Q: What is the starting design, and how does it sit on its target?

A: It is a 65-residue minibinder against a DUF3303 domain-containing protein from an unclassified Synechococcus. Every structure and binding outcome here is computed, not measured.

Target: MTPLLKQPMRFVCNWSAPDAGRDPGYASACVGYMNSGKPMDQFDGFQVVSRVFYPQSGGGMMLVEANSLWHVYQFTGPWTKAFGVSIDVIPALSDEEFVSAEAAIAAAQS

Starting binder: VKKLPKNSPEGKKKRRFRAFLRELDRLIDKNGPLSKTLKKLKKAFKKLFKKMFKDYDEEEFFDED

In silico complex, binder last:
């Protein structure tokens, strides 16, 4: 058991597909991914917590838990390489992690 | 080479992944304007599929109808 698996990192992934160059295959592939049972939504060191799509822009947002950015990239990379999807990946803290981090900062400053 | 129990979490994931790869094949066969980007997506996911399930029987992946 490794410490990273007990407290995975969280990332907010916001992506967009350019409207002017939008590939009609992108939406079809996304539908196919969902209908096939979302085979990459969970694998060793990674899971999708939630996902929404922005139908007007062709983009979306997902909150993921992962052991590293490398694990996030295993999910996002195929889409980026194939369709040129622009993805902002933002590391984030849970409520508990935020409280813990603030307490540690306060203790160091006292 | 190991056989995956078909109702295990890993077996279900393998079947869903194969279903996605078949759907990409169907979309690629459907029409030319979509095929280049879809082929790139399929290639990337096929490599990932092989890596994820390399300890299991690969014959099921290539011989499945």
């Amino acid at each position: 058991m490794t410490p990273l698996l007990k407290q995975p990192m969280r990332f907010v992934c916001n992506w967009s597909a350019p409207d002017a160059g939008r590939d009609p295959g992108y939406a079809s592939a996304c539908v196919g991914y969902m209908n096939s049972g979302k085979p990459m939504d969970q694998f060793d060191g990674f899971q999708v917590v939630s996902r929404v799509f922005y139908p007007q822009s062709g983009g979306g947002m997902m909150l993921v838990e992962a052991n590293s950015l490398w694990h996030v990239y295993q999910f996002t990379g195929p889409w980026t390489k194939a369709f040129g999807v622009s993805i902002d990946v933002i590391p984030a803290l849970s409520d508990e992690e935020f409280v813990s981090a603030e307490a540690a900062i306060a203790a160091a400053q006292s | 080479v190991k056989k995956l129990p078909k109702n295990s979490p890993e077996g279900k994931k393998k079947r869903r992944f194969r279903a996605f790869l078949r759907e990409l094949d169907r979309l690629i066969d459907k029409n030319g304007p979509l095929s280049k980007t879809l082929k790139k997506l399929k290639k990337a996911f096929k490599k990932l599929f092989k890596k994820m399930f390399k300890d299991y029987d690969e014959e099921e992946f290539f011989d499945e109808d």

Two binder helices form the interface. On the first, F17 and F20 cover the target's stretch from G32 to M40, and K13 hydrogen-bonds to the backbone of target Q42. On the second, L41 and F45 meet target P78 and W79, while T37 hydrogen-bonds to target D23.

Q: Is the binder's K40I mutant predicted to bind more strongly or more weakly than the incumbent, our best design so far?

A: More weakly. K40 rests against target A82, whereas the mutant has no reliable placement. A branched isoleucine may suit this edge less than a flexible, charged lysine.

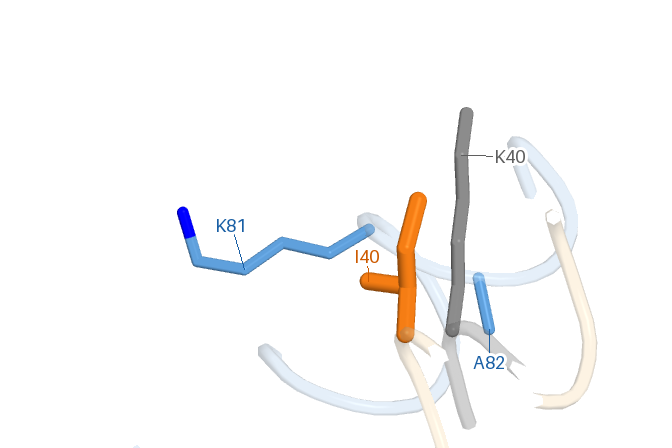
K40I near target K81 and A82, with the old side chain gray, the new one orange and the target's residues blue. In every panel, a dashed line is a polar contact in that particular model; a bond that most other predictions lack is treated as absent in the text.

Q: Is the predicted effect of K13T+T37L on affinity positive, negative or null?

A: Negative, and the binding mode becomes uncertain. Leucine cannot make T37's hydrogen bond to target D23, and threonine may be too short to reach target Q42. Either could be responsible.

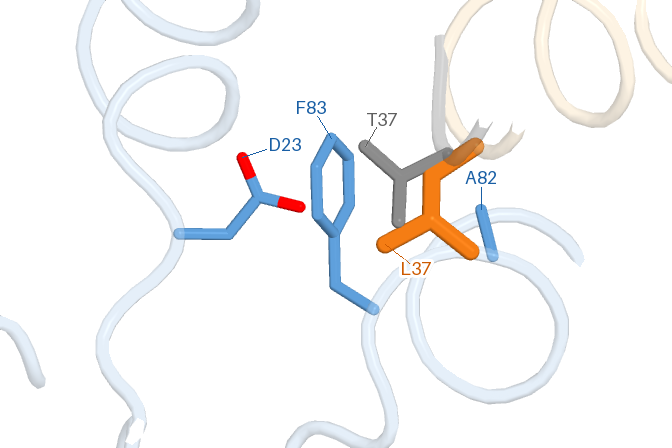
T37L, overlaid on the earlier design's pose, with target D23, A82 and F83.

Q: Does R16D+E23F+T37I+L41M retain, exceed or fall short of the incumbent's modelled binding?

A: It falls short, with no dependable pose. Position 37 again loses its hydroxyl, and L41's fit against target P78, W79, A82 and F83 may be disturbed. Contacts with target S36, G37 and G32 are also at stake, so blame cannot be assigned.

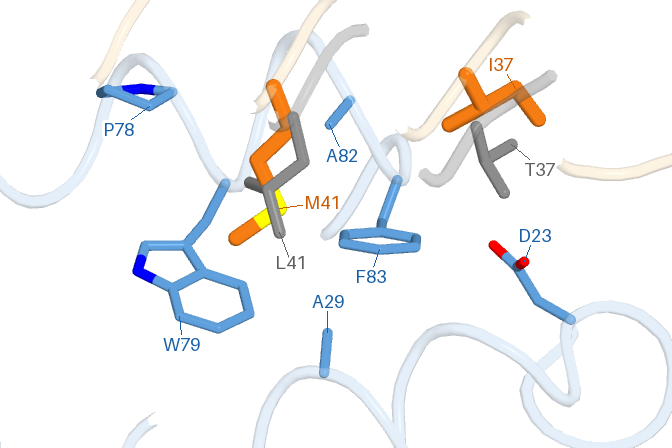
L41M and T37I with target D23, P78, W79, A82 and F83.

Q: Going by the predictions, would I regret ordering L34D?

A: No, it improves computed binding and becomes the incumbent. Neither side chain at this loop position touches the target consistently, so contacts don't explain the gain. Aspartate might stabilize the start of the second helix.

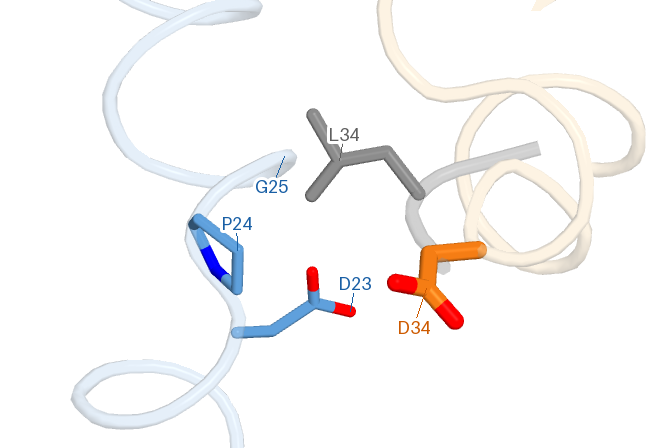
L34D with target D23, P24 and G25.

Q: Is L27M+F45K expected to be a stronger or weaker binder?

A: Far weaker, without a trustworthy pose. L27 touches target S28, and F45 covers target M40, P78 and W79. A charge on that nonpolar patch is the likelier culprit, though it isn't tested alone.

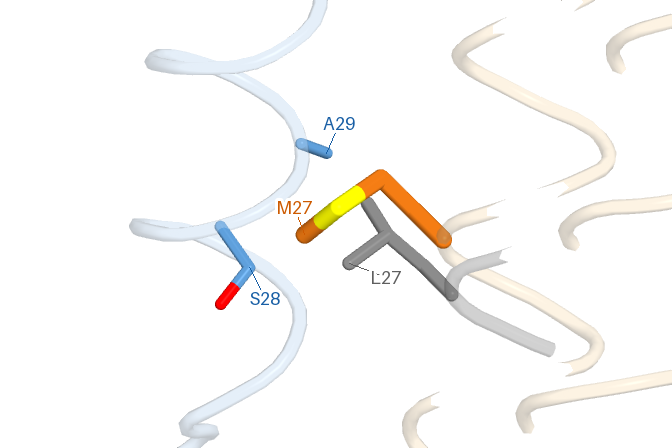
L27M, overlaid on the earlier design's pose, with target S28 and A29.

Q: What does L41Q+A44R do to predicted affinity?

A: It lowers it sharply, and docking becomes unreliable. Both original residues lie against target P78. Glutamine brings a polar group to L41's hydrophobic seat, and arginine adds positive charge near target K81; both plausibly hurt.

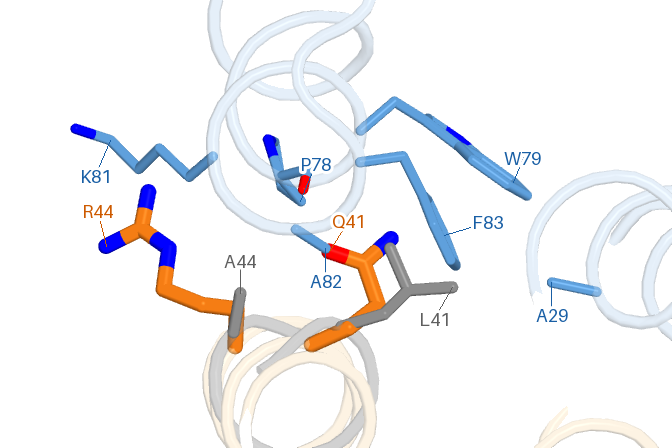
L41Q and A44R with target P78, W79, K81 and F83.

Q: Does R16I+L41F keep up with the incumbent's computed binding?

A: It falls far short, with no settled placement. R16 lies along target G37 and P39, where isoleucine offers no polar tip. Phenylalanine keeps position 41 hydrophobic but may be too bulky beside target W79 and F83.

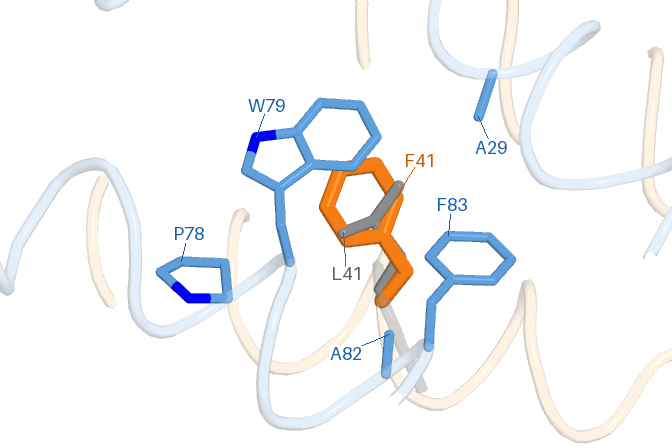
L41F, overlaid on the earlier design's pose, with target P78, W79 and F83.

Q: Would I regret ordering L38M?

A: Probably; predicted binding gets much worse, and the pose becomes doubtful. L38 only touches target G25, which hardly explains so large a loss. Leucine's shape may help seat the helix.

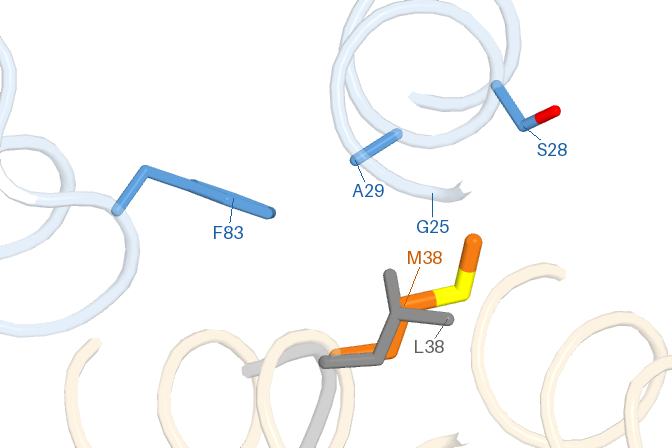
L38M with target G25, S28, A29 and F83.

Q: Is R16Q+A44L modelled as stronger or weaker?

A: Stronger, and both substitutions carry forward. Q16 keeps target G37 and P39, adds S36 and hydrogen-bonds to the G37 backbone. L44 reaches beyond target P78 to K81. Binder A19 gains target S36 and binder K40 gains K81, although F20 loses P39. Either substitution could supply the benefit.

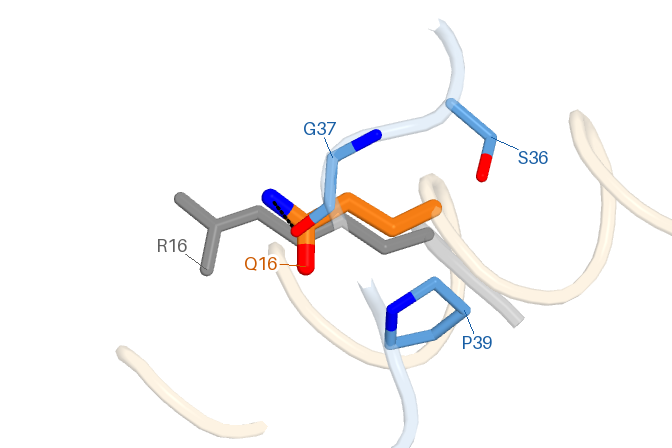
R16Q with target S36, G37 and P39.

Q: Is the computed effect of Q16K+T37S positive, negative or null?

A: About null, so the incumbent stays. K16 gives up target S36 and the G37 hydrogen bond. S37 keeps the bond to target D23 and adds one to the A82 backbone, while F20 regains target P39 and L38 meets F83. These shifts may cancel.

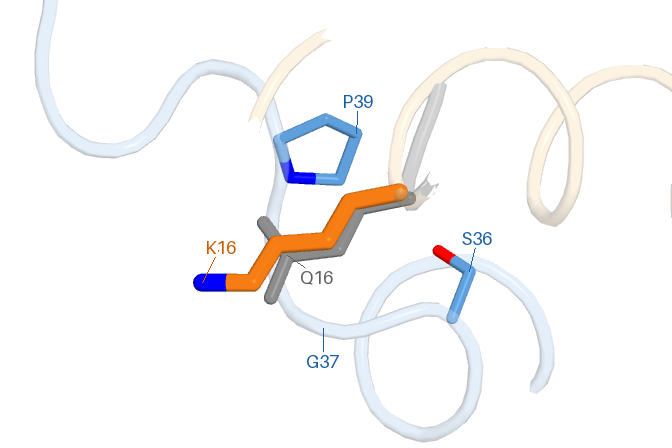
Q16K with target S36, G37 and P39.

Q: How does Q16V+L24F+L44R+L48Y compare in predicted binding?

A: It falls far short, and its placement is uncertain. Valine cannot make Q16's hydrogen bond, arginine again approaches target K81, and aromatic rings replace leucines against target A29 and M40. Crowding or repulsion could each contribute.

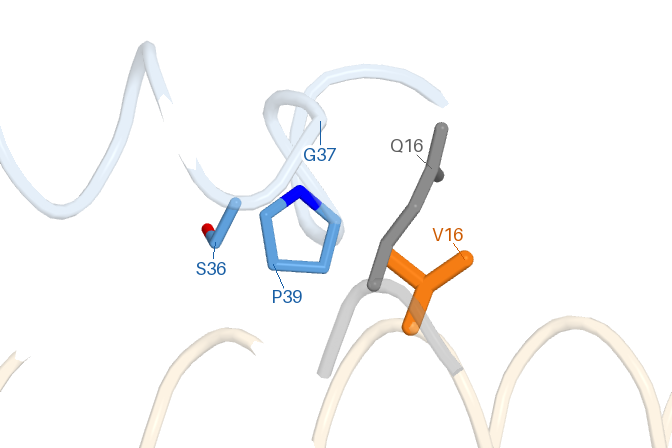
Q16V with target S36, G37 and P39.

Q: Is A19Q+L27Q+L41V+L48F an order I'd regret?

A: Probably; expected binding drops steeply, leaving no credible pose. Valine may underfill L41's space against target W79 and F83. The other substitutions alter contacts with target S36, S28 and M40, so the cause stays open.

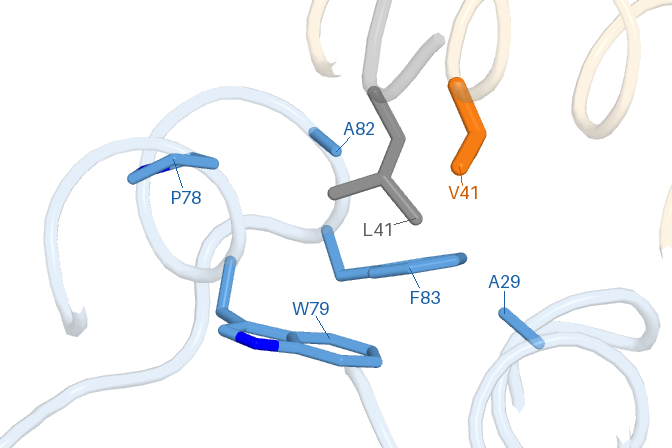
L41V with target P78, W79, A82 and F83.

Q: Stronger or weaker, in the predictions, for K13Q+R22K+T37S+F61I?

A: Stronger, making it the incumbent. Q13 hydrogen-bonds to the target backbone at P39 as well as Q42. S37 trades target D23 for a bond to the A82 backbone and keeps F83. Positions 22 and 61 make no lasting contact, and binder A19, E23 and M52 lose touch with target S36, G32 and F43, respectively. The backbone bonds may outweigh those losses, but nothing is isolated.

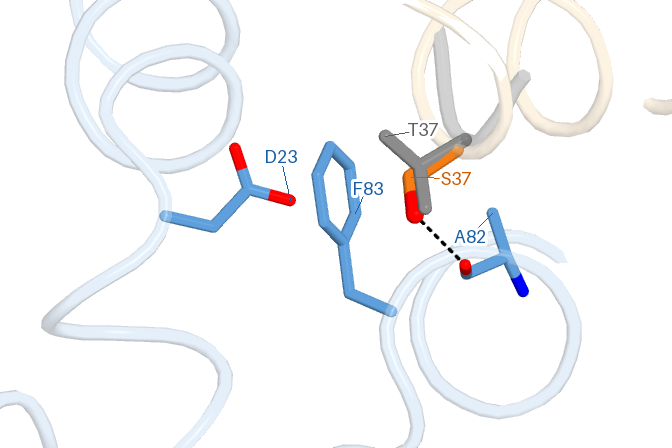
T37S with target D23, A82 and F83.

Q: What is the predicted effect of Q16K alone?

A: Essentially null, and it isn't kept. Lysine holds target G37 and P39 but loses S36, while binder F20 picks up P39. Either long polar side chain seems acceptable here.

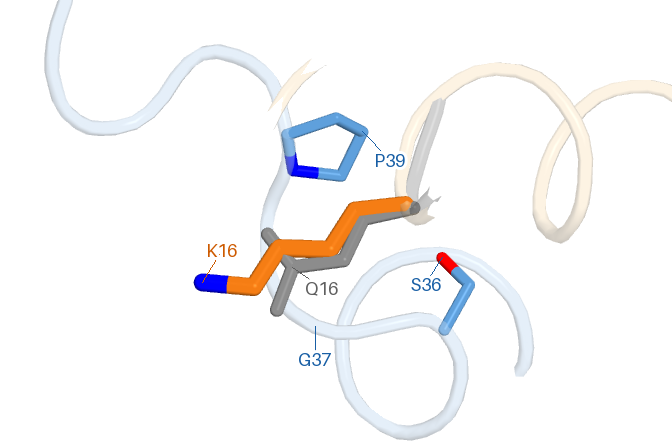
Q16K with target S36, G37 and P39.

Q: Does Q16K+L21F+K30E+N31Y retain, exceed or fall short of the incumbent's modelled binding?

A: It exceeds it and takes over. N31 only grazes target G25, whereas Y31 lies across P24, G25 and S28 and hydrogen-bonds to S28. Binder A19 and F20 gain target S36, and F20 gains P39. Since Q16K alone is neutral and positions 21 and 30 lack stable contacts, tyrosine is the likeliest contributor, though unproven.

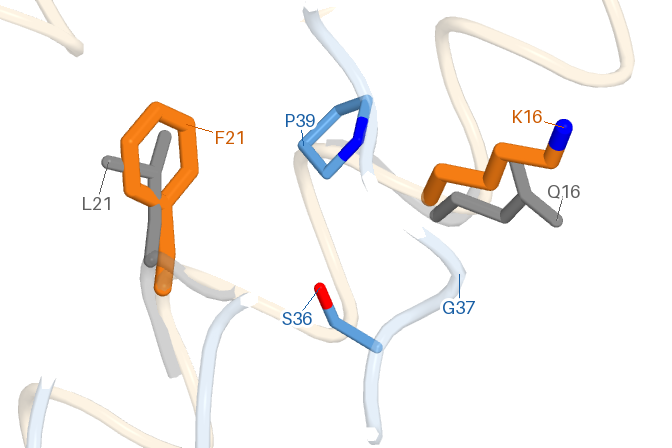
Q16K and L21F with target S36, G37 and P39.

Q: Would I regret ordering V1L+K14H?

A: No, predicted binding improves, and both substitutions are kept. Neither position engages the target consistently before or after, so the contacts offer no explanation.

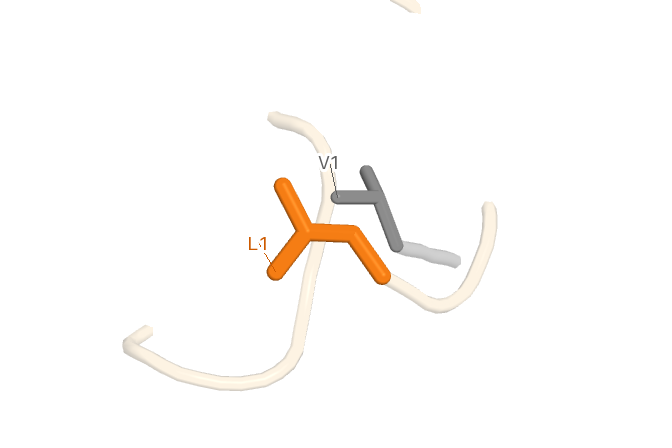
V1L, with no target residue close enough to be drawn.

Q: Is F17L+F20M+K40R+L41H expected to bind more strongly or more weakly?

A: Far more weakly, with no convincing pose. It removes F17's ring from target P39 and M40, and F20's from a surface including Y33 and W79. Polar histidine replaces L41, and arginine alters the contact with target K81 and A82. Lost hydrophobic fit is a reasonable inference.

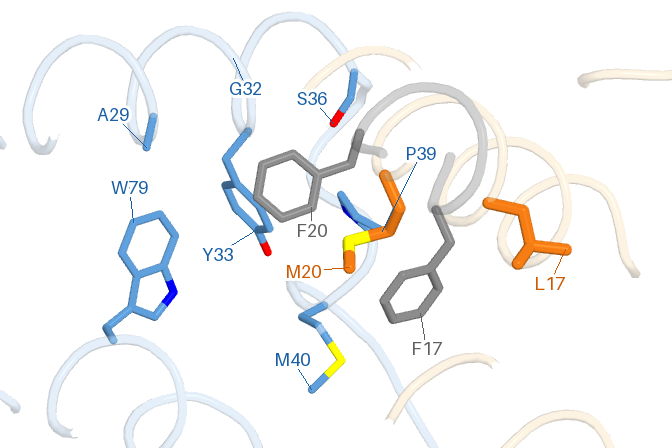
F20M and F17L, overlaid on the earlier design's pose, with target Y33, P39, M40 and W79.

Q: Which design comes out best?

A: The incumbent that gains V1L+K14H. It is predicted to bind far better than the start, with a confidently modelled interface. Altogether it carries V1L+K13Q+K14H+R16K+L21F+R22K+K30E+N31Y+L34D+T37S+A44L+F61I.

Final binder: LKKLPKNSPEGKQHRKFRAFFKELDRLIDEYGPDSKSLKKLKKLFKKLFKKMFKDYDEEEIFDED

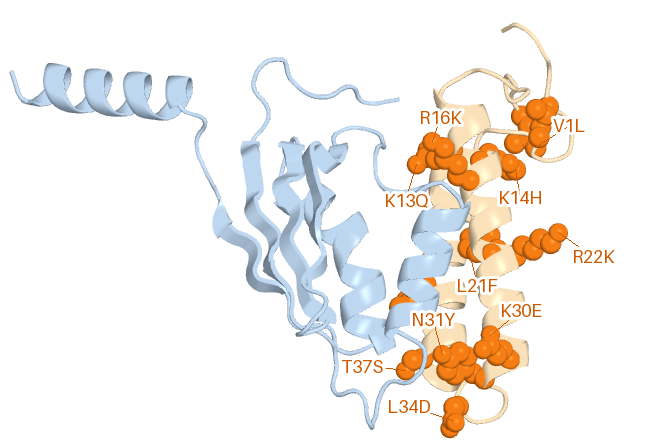
The whole final complex, with the target pale blue, the binder pale orange and side chains that differ from the start as orange spheres.

Q: What does this target want from a binder?

A: The predictions favor a hydrophobic center: binder F17, F20, L41, F45 and L48 over target Y33, P39, M40, P78, W79 and F83, with L44 extending toward K81. Around it they favor hydrogen-bonding side chains: glutamine at 13 for the target's loop backbone, tyrosine at 31 for S28, and a small hydroxyl at 37 for D23 or A82. Position 16 accepts glutamine or lysine, and aspartate beats leucine at 34.

They disfavor K40I and L38M, each of which loses on its own. Every mutant that replaces L41 also loses, as do those with a hydrophobic residue at 37, arginine at 44, an aromatic at 48, or a replaced phenylalanine at 17, 20 or 45. Those substitutions always come with others, so they are cautions rather than isolated effects.